Designing a nanobody against Flavobacterium BamE

The site on BamE, an outer membrane protein assembly factor from Flavobacterium, poses a problem of mixed chemistry. Its largely helical surface sets aliphatic side chains beside carboxylates and hydroxyls, so a binder must cover the greasy parts without leaving polar groups stripped of water and short of partners. The structures and binding outcomes that follow are all computed predictions, not measured results.

The target sequence: MKTKILILLIAFTFLSCKTNNSETDGKAKMTFEKAKWIEIKGGDYPYRDEMLSDLMESGILKTLHKQEVLELLGEPNRTDENFLFYTVSQQRLAFWPLHTKTLVIKFSGENTVEWVKIHE

The starting nanobody: EVQLVESGGGLVQPGGSLRLSCTTSTSRFIIYYMGWYRQAPGKQRELVASISHSGNPNYADSMKGRFTISRDNARNTVFLEMNNLTTEDTAVYYCNANNVLSPSSDNGYWGQGTQVTVSS

The two are predicted to dock like this:
């Protein structure tokens, strides 16, 4: 049996630590946990990128109404009338953002999730 | 409001195996963390295994390697496969469902339990 070791994320790098049973691919996966999702350290979200595939691949977001998304993910970083934006990660040089990864959730006119996308 | 029905318990000899099932009544199974707990007579109820909405399992240390938890979202069912059973595994096994949107082990839904008896 192969023991997986979770590698600590570095805030300005992609999640390049791999944890899988067959050693083929991918980012490290962390099970979604609201407490870690909302955690902020130094203006950044240390765990969001690691949890993203768990959140996206489960299909849970597409089953929710807008209020339930807010209960699950907390306050968005930015809103528009039918959109919520959650900053997943941001790489900066001093004060200038160089690369931002964002979870974008679009709602229908009935406040149901229409689609979920990653923008980077 | 969520009903849980356990099945698959029974009498088994040491070294034997059982597969427990827990079917839920919810149309929204995907929003629940599912778990198996057990309670032996005179002891406190303890976690055996849990599985996230996305299928990521977690095991109590003493169960690791012998028990496997899984879920079938299409059938609203969680399973516990138990191998190499010993008399110390004799207990009532309870299914639990906890809402990911409002997580709490104290506020989750519980089944009535299924008896597992390991006896030589």
């Amino acid at each position: 049996m192969k023991t997986k070791i979770l590698i600590l994320l570095i805030a300005f790098t992609f999640l390049s630590c791999k944890t899988n049973n067959s050693e083929t691919d991918g980012k490290a996966k962390m099970t979604f946990e609201k407490a870690k999702w909302i955690e902020i350290k130094g203006g950044d979200y240390p765990y969001r990128d690691e949890m993203l595939s768990d959140l996206m691949e489960s299909g849970i977001l597409k089953t929710l109404h807008k209020q339930e998304v807010l209960e699950l993910l907390g306050e968005p970083n930015r809103t528009d009338e039918n959109f919520l934006f959650y900053t997943v990660s941001q790489q900066r040089l001093a004060f200038w953002p160089l690369h931002t990864k964002t979870l974008v959730i679009k709602f229908s006119g009935e406040n149901t999730v229409e689609w979920v996308k990653i923008h980077e | 409001e969520v009903q849980l029905v356990e099945s698959g318990g029974g009498l088994v000899q040491p070294g034997g195996s059982l597969r427990l099932s827990c079917t839920t009544s919810t149309s929204r199974f995907i929003i629940y963390y599912m778990g198996w707990y057990r309670q032996a007579p005179g002891k406190q109820r303890e976690l055996v295994a849990s599985i996230s909405h996305s299928g990521n399992p977690n095991y109590a240390d003493s169960m690791k390697g012998r028990f496997t938890i899984s879920r079938d979202n299409a059938r609203n069912t969680v399973f516990l496969e138990m191998n190499n059973l010993t008399t110390e595994d004799t207990a009532v096994y309870y299914c639990n469902a906890n809402n990911v949107l409002s997580p709490s082990s104290d506020n989750g839904y519980w089944g009535q339990g299924t008896q597992v008896t390991v006896s030589s």

Residues are numbered sequentially along each chain, not by an antibody scheme.

In the starting model, the nanobody's CDR1 anchors Arg28 to target Glu68 and the Thr63 backbone, while Ile30, Ile31 and Tyr33 meet target Gly59, Ile60 and Thr31, respectively. In CDR2, His53 lies against target Ile60, and Ser54 and Asn56 hydrogen-bond to target Asp54. In CDR3, Val100 and Leu101 cover target Leu72. Each mutant is compared with the parent, the best design so far. Swaps are always in the nanobody.

1. Ser54Thr is strongly disfavored by the calculation. In the parent, this CDR2 serine hydrogen-bonds to target Asp54 and sits against Ser58, whereas the mutant cannot be placed on the target with confidence. Threonine retains the hydroxyl, so the likely trouble is its branching methyl in a tight spot.

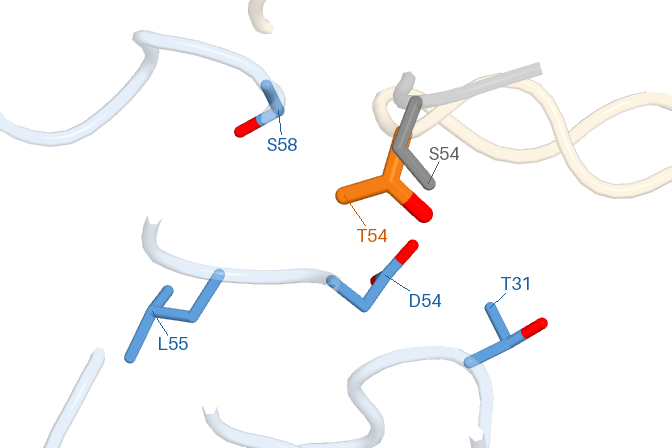
Ser54Thr overlaid on the parent's pose near target Asp54 and Ser58, with the old side chain gray, the new one orange and target residues blue. In every panel, a dashed line is a polar contact in that particular model; only those that persist from model to model count as bonds in the text.

2. Ser54Asp is computed to be highly unfavorable, and again no reliable complex emerges. The swap replaces a hydrogen-bond donor with a larger, negatively charged group next to target Asp54, presumably turning an attraction into a repulsion.

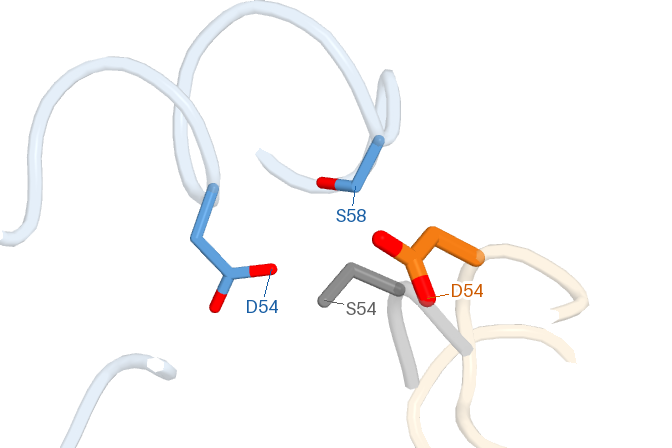
Ser54Asp beside target Asp54 and Ser58.

3. His53Tyr is favored by the calculation and becomes the parent. The CDR2 histidine touches only target Ile60, but tyrosine spreads across Phe32, Ser58 and Ile60 and hydrogen-bonds to Asp54. The neighboring nanobody Ser54 gives up its contact with Ser58, a loss that the larger ring's fuller coverage seems to outweigh.

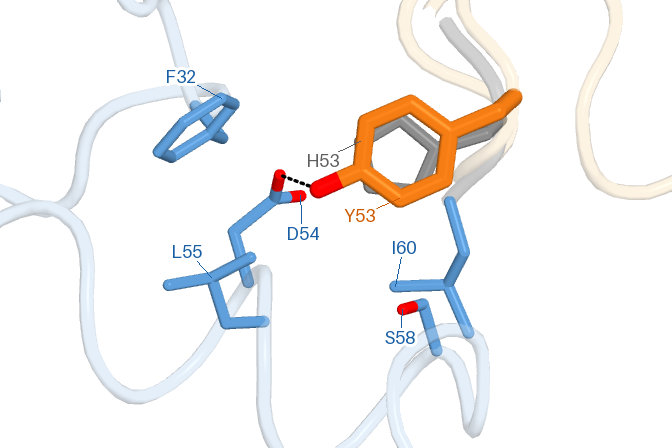
His53Tyr among target Phe32, Asp54, Ser58 and Ile60.

4. Ile31Leu/Ser102Arg is computed to be favorable, and both swaps are carried forward. In CDR1, leucine rests on target Ile60 just as isoleucine does. In CDR3, where serine has no lasting partner, arginine reaches a salt bridge with target Glu71. That charge pair is the more obvious explanation, but neither swap is tested alone.

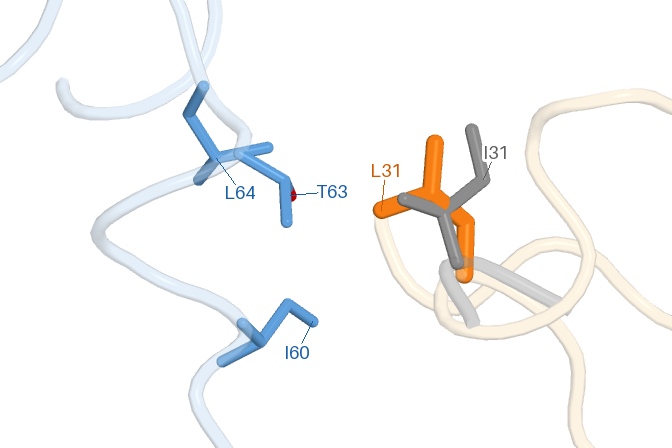
Ile31Leu near target Ile60, Thr63 and Leu64.

5. Tyr53Phe is computed to be about neutral, so the parent keeps tyrosine. Phenylalanine cannot hydrogen-bond to target Asp54, but it still touches that residue along with Phe32, Ser58 and Ile60, and nanobody Ser54 now also nestles against Asp54. The ring, more than its hydroxyl, appears to supply the benefit here.

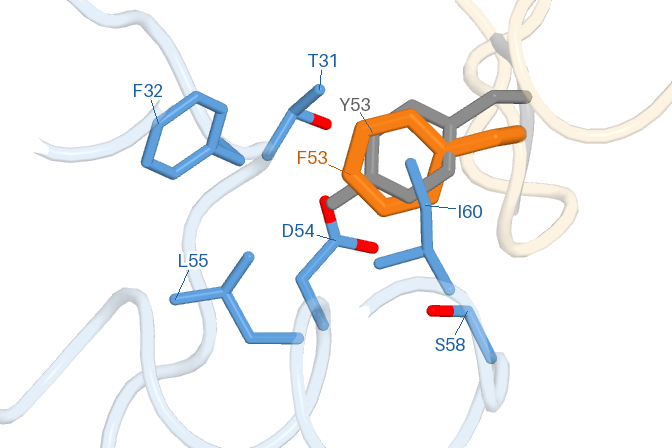
Tyr53Phe with target Phe32, Asp54, Ser58 and Ile60.

6. The calculation disfavors Asn56Leu. This CDR2 asparagine hydrogen-bonds to target Thr31 and Asp54, while leucine merely leans on Thr31. The side chains are similar in size, which suggests that this polar edge of the site needs the amide's hydrogen bonds and gains little from hydrocarbon.

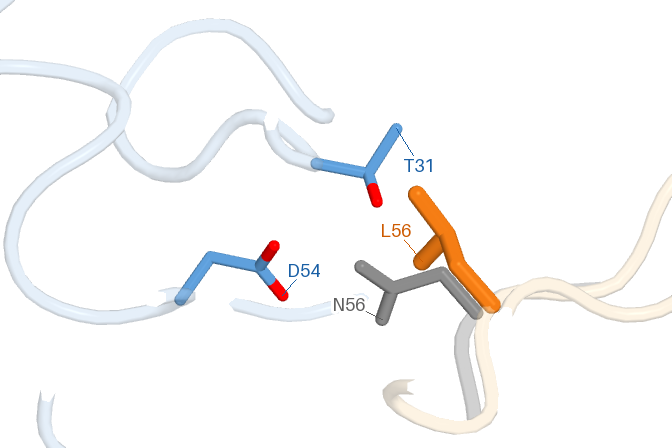
Asn56Leu next to target Thr31 and Asp54.

7. Leu101Asn is heavily disfavored by the calculation. The parent's CDR3 leucine lies across target Glu68 and Leu72, and the mutant has no dependable binding geometry. An amide probably makes a poor cover for Leu72 and the aliphatic stem of Glu68, since it is costly to dehydrate and offers little nonpolar surface.

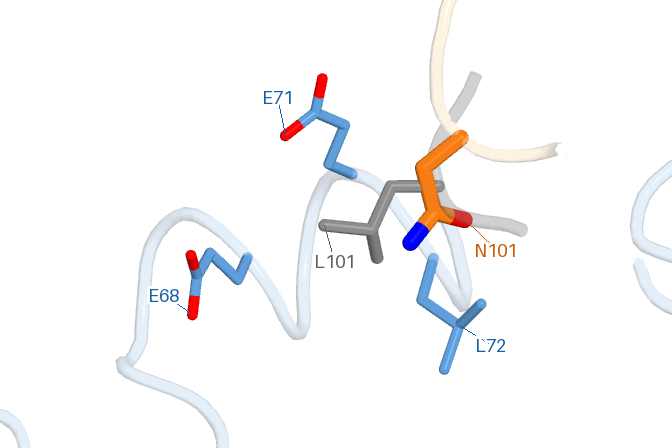
Leu101Asn overlaid on the parent's pose, with target Glu68, Glu71 and Leu72.

8. For Ser52Leu, the computed effect is very unfavorable. The CDR2 serine only grazes target Thr31, yet with leucine the complex can no longer be modelled convincingly. So faint a contact hardly explains the result. The bulkier side chain may crowd the target or distort the loop carrying nanobody Tyr53, Ser54 and Asn56.

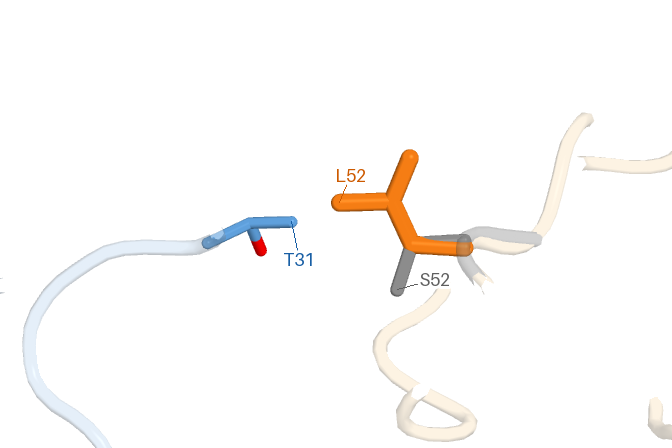
Ser52Leu overlaid on the parent's pose beside target Thr31.

9. Ile30Asn/Ser52Asn is computed to be unfavorable. At position 30 in CDR1, the isoleucine's nonpolar contact, by now with target Ile60, gives way to a hydrogen bond with Thr63. Asn52 presses more fully against target Thr31 than serine does, and the nanobody changes its seating. Uncovering Ile60 could be the cost, as could enlarging position 52; this mutant cannot separate them.

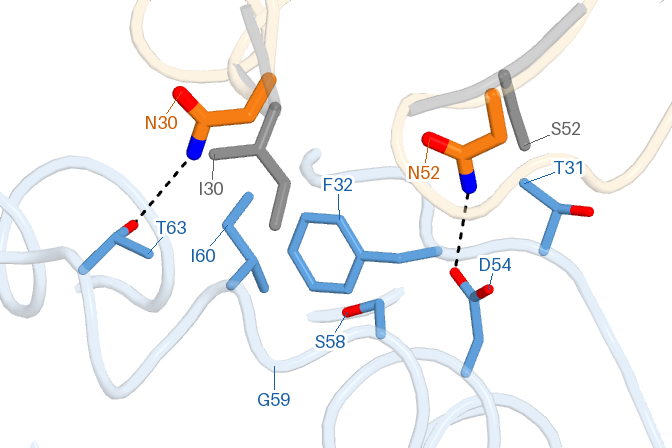
Ile30Asn/Ser52Asn, with target Thr31, Gly59, Ile60 and Thr63 among the residues drawn.

10. The calculation favors Phe29Leu/Gly108Ser, which becomes the parent. Neither position, 29 in CDR1 or 108 in CDR3, holds a consistent contact with the target before or after, although the nanobody sits differently. The contacts do not explain the gain. An indirect effect on loop shape is possible, but cannot be assigned to either swap.

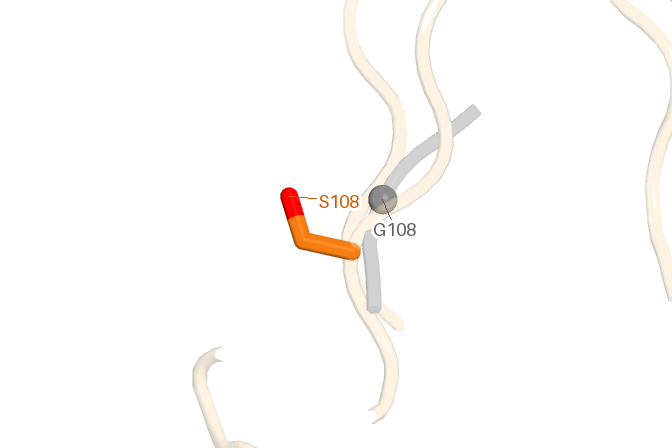
Gly108Ser, with no target residue near enough to be drawn.

11. Asn56Ser/Val100Ala is disfavored by the calculation. Serine loses the asparagine's hydrogen bonds to target Thr31 and Asp54 and just brushes Thr31. In CDR3, alanine scarcely reaches target Leu72, which valine contacts well, and the binding orientation moves. Both shorter side chains withdraw from their partners, so either or both may be responsible.

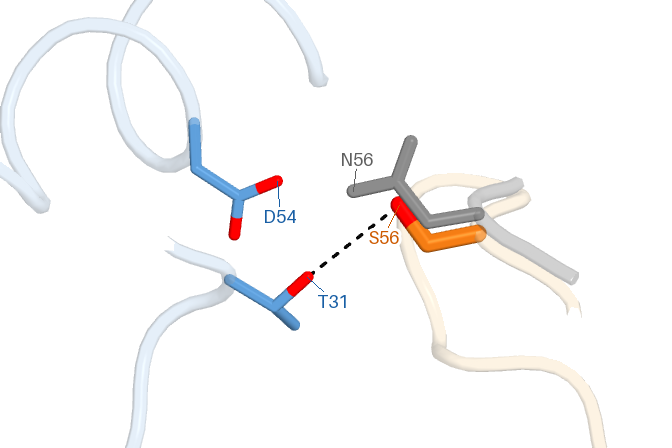
Asn56Ser near target Thr31 and Asp54.

12. Ile30Phe is computed to be strongly unfavorable. Isoleucine fits against target Ile60, whereas phenylalanine lies against Thr63 in a repositioned complex. Hydrophobicity alone is evidently not enough. Both replacements tried here leave Ile60 for Thr63, suggesting that a compact aliphatic shape is what keeps this contact in register.

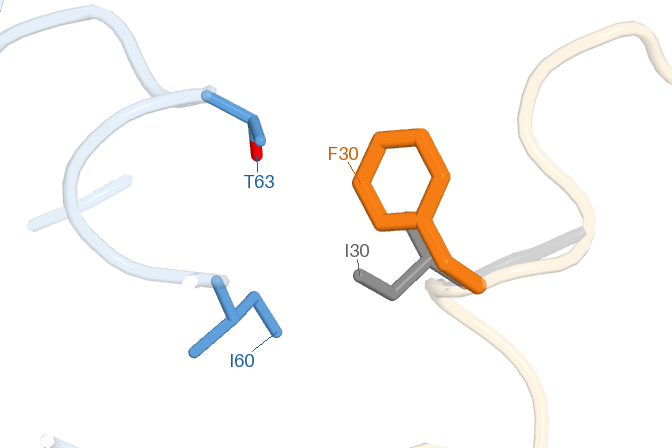
Ile30Phe near target Ile60 and Thr63, with the parent overlaid on the mutant's pose.

13. Tyr33Ser is favored by the calculation and is carried forward. This CDR1 tyrosine touches target Thr31 in the starting design but has no persistent contact in the current parent, and serine makes none either. The nanobody does reposition, so removing the ring may let the loops settle better, though no contact at this position accounts for the improvement.

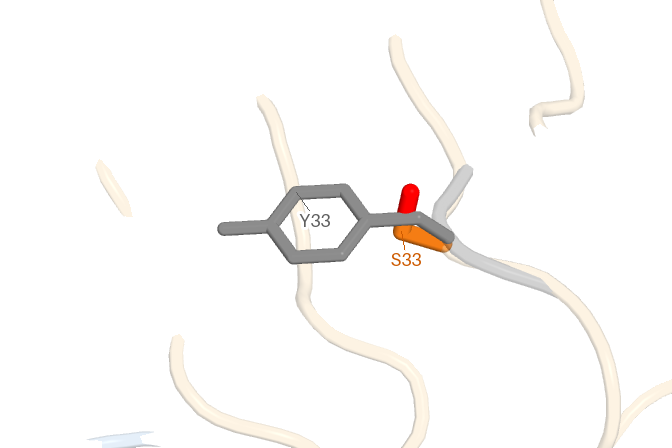
Tyr33Ser, with no target residue within drawing distance.

14. The calculation strongly disfavors Tyr53Gly/Asp106Glu. Glycine abandons the tyrosine's contacts with target Phe32, Ser58 and Ile60, along with its hydrogen bond to Asp54. Position 106 in CDR3 has no regular partner as either acid. Losing the ring is the likelier cause, although the second swap could contribute.

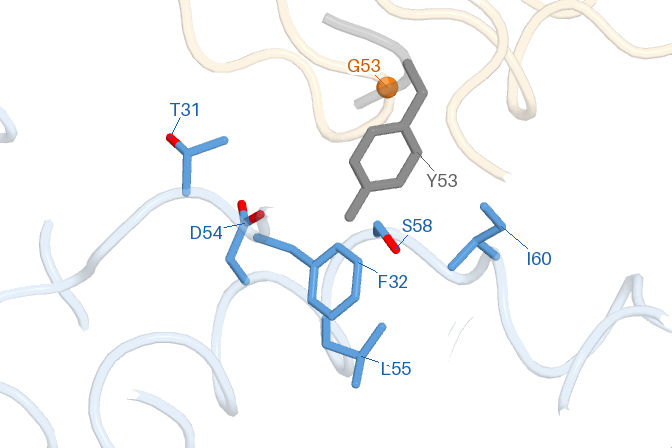
Tyr53Gly with target Phe32, Asp54, Ser58 and Ile60.

15. Ser54Thr, now in the current parent, is computed to be highly unfavorable. Threonine keeps the hydrogen bond to target Asp54 and even adds close contact with Asp54 and Ser58. Elsewhere, however, nanobody Tyr53 loses its hydrogen bond to Asp54. Target Lys34 also loses the contacts it has by now acquired with CDR3, a hydrogen bond to the Leu101 backbone and packing with Pro103. The extra methyl seems to act as a wedge, gaining contact locally at the expense of the wider interface.

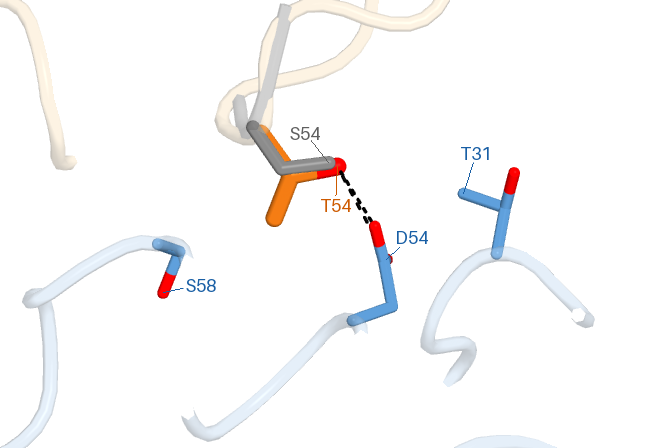
Ser54Thr beside target Thr31, Asp54 and Ser58.

16. Tyr53Ile/Leu101Glu is sharply disfavored by the calculation, which finds no trustworthy complex. Isoleucine lacks the flat ring that spans target Phe32, Ser58 and Ile60. Glutamate puts a negative charge where leucine meets target Glu68 and Leu72, with Glu71 nearby. Either swap could plausibly do the damage.

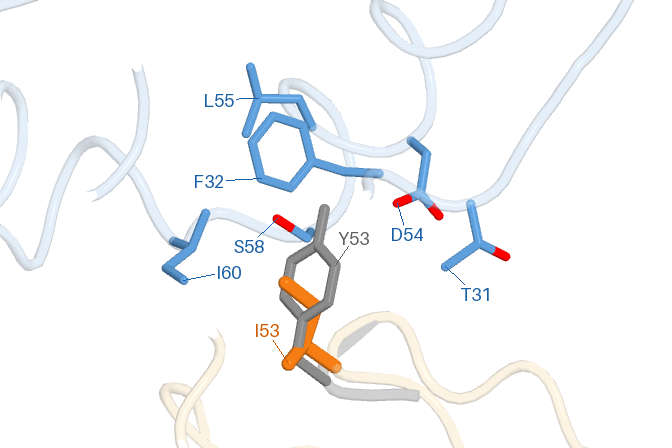
Tyr53Ile overlaid on the parent's pose, with target Phe32, Asp54, Ser58 and Ile60.

17. Arg28Met/Ser52Gly is computed to be very unfavorable, and its placement on the target is uncertain. Methionine is long but lacks the guanidinium that pairs with target Glu68 and hydrogen-bonds to the Thr63 backbone. Glycine removes only a glancing contact with target Thr31, but may loosen CDR2, so the arginine cannot take all the blame.

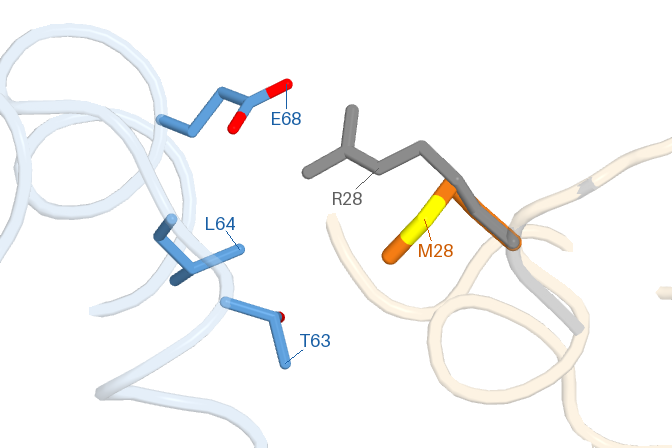
Arg28Met overlaid on the parent's pose near target Thr63, Leu64 and Glu68.

18. The calculation heavily disfavors Arg28Asn/Tyr53Asn and settles on no credible arrangement. At position 28, asparagine is too short and uncharged to reproduce the salt bridge with target Glu68. At 53, it offers no ring to cover target Phe32 and Ile60. Both losses are chemically plausible causes, and their shares are unknown.

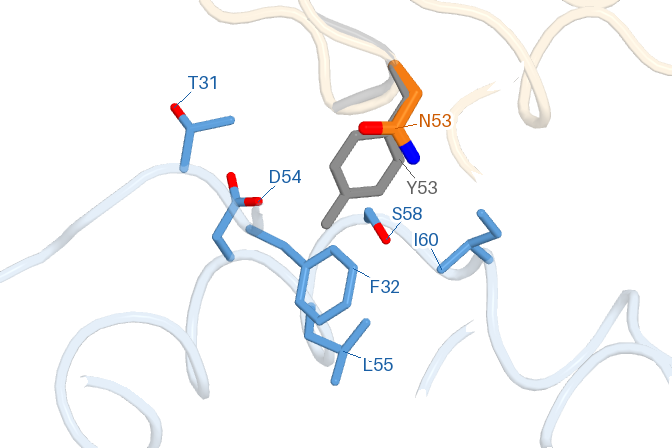
Tyr53Asn overlaid on the parent's pose, with target Phe32, Asp54, Ser58 and Ile60.

The best design overall is mutant 13, which carries Phe29Leu/Ile31Leu/Tyr33Ser/His53Tyr/Ser102Arg/Gly108Ser. The calculation strongly favors it over the starting nanobody and models its interface with confidence.

Its sequence: EVQLVESGGGLVQPGGSLRLSCTTSTSRLILYSMGWYRQAPGKQRELVASISYSGNPNYADSMKGRFTISRDNARNTVFLEMNNLTTEDTAVYYCNANNVLRPSSDNSYWGQGTQVTVSS

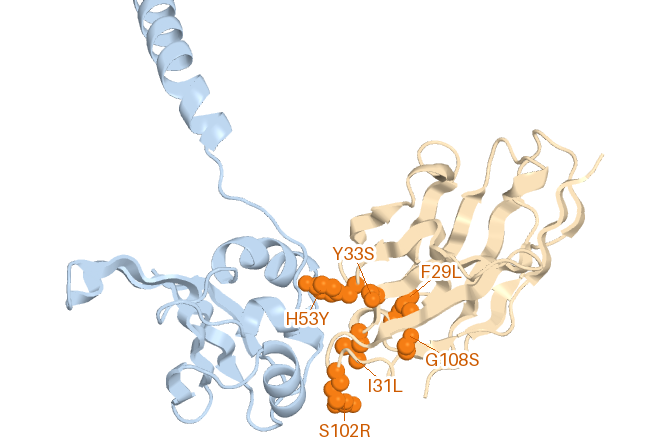
The final complex, with the target pale blue, the nanobody pale orange and the side chains that differ from the start as orange spheres.

The predictions favor a binder that gathers nonpolar side chains around target Ile60: an aromatic ring at nanobody position 53, either tyrosine or phenylalanine, with aliphatic Ile30 and Leu31 alongside. Target Asp54 is best met by a small serine at 54 and an amide at 56, the latter also bonding to target Thr31. In CDR3, Leu101 covers target Leu72 and the flank of Glu68, while its backbone and Pro103 engage target Lys34. Arginines at 28 and 102 complement target Glu68 and Glu71, though their individual value is inferred only from paired swaps.

The calculations argue against extra bulk at 30, 52 or 54, acids facing the target's carboxylates, a polar side chain at 101, and loss of the ring at 53 or the amide at 56. Positions without direct contacts also deserve attention, as the favored serine at 33 shows. What this target appears to want is a close fit across the whole site, with nonpolar cover on its aliphatic patches and donors or positive charges at its acids.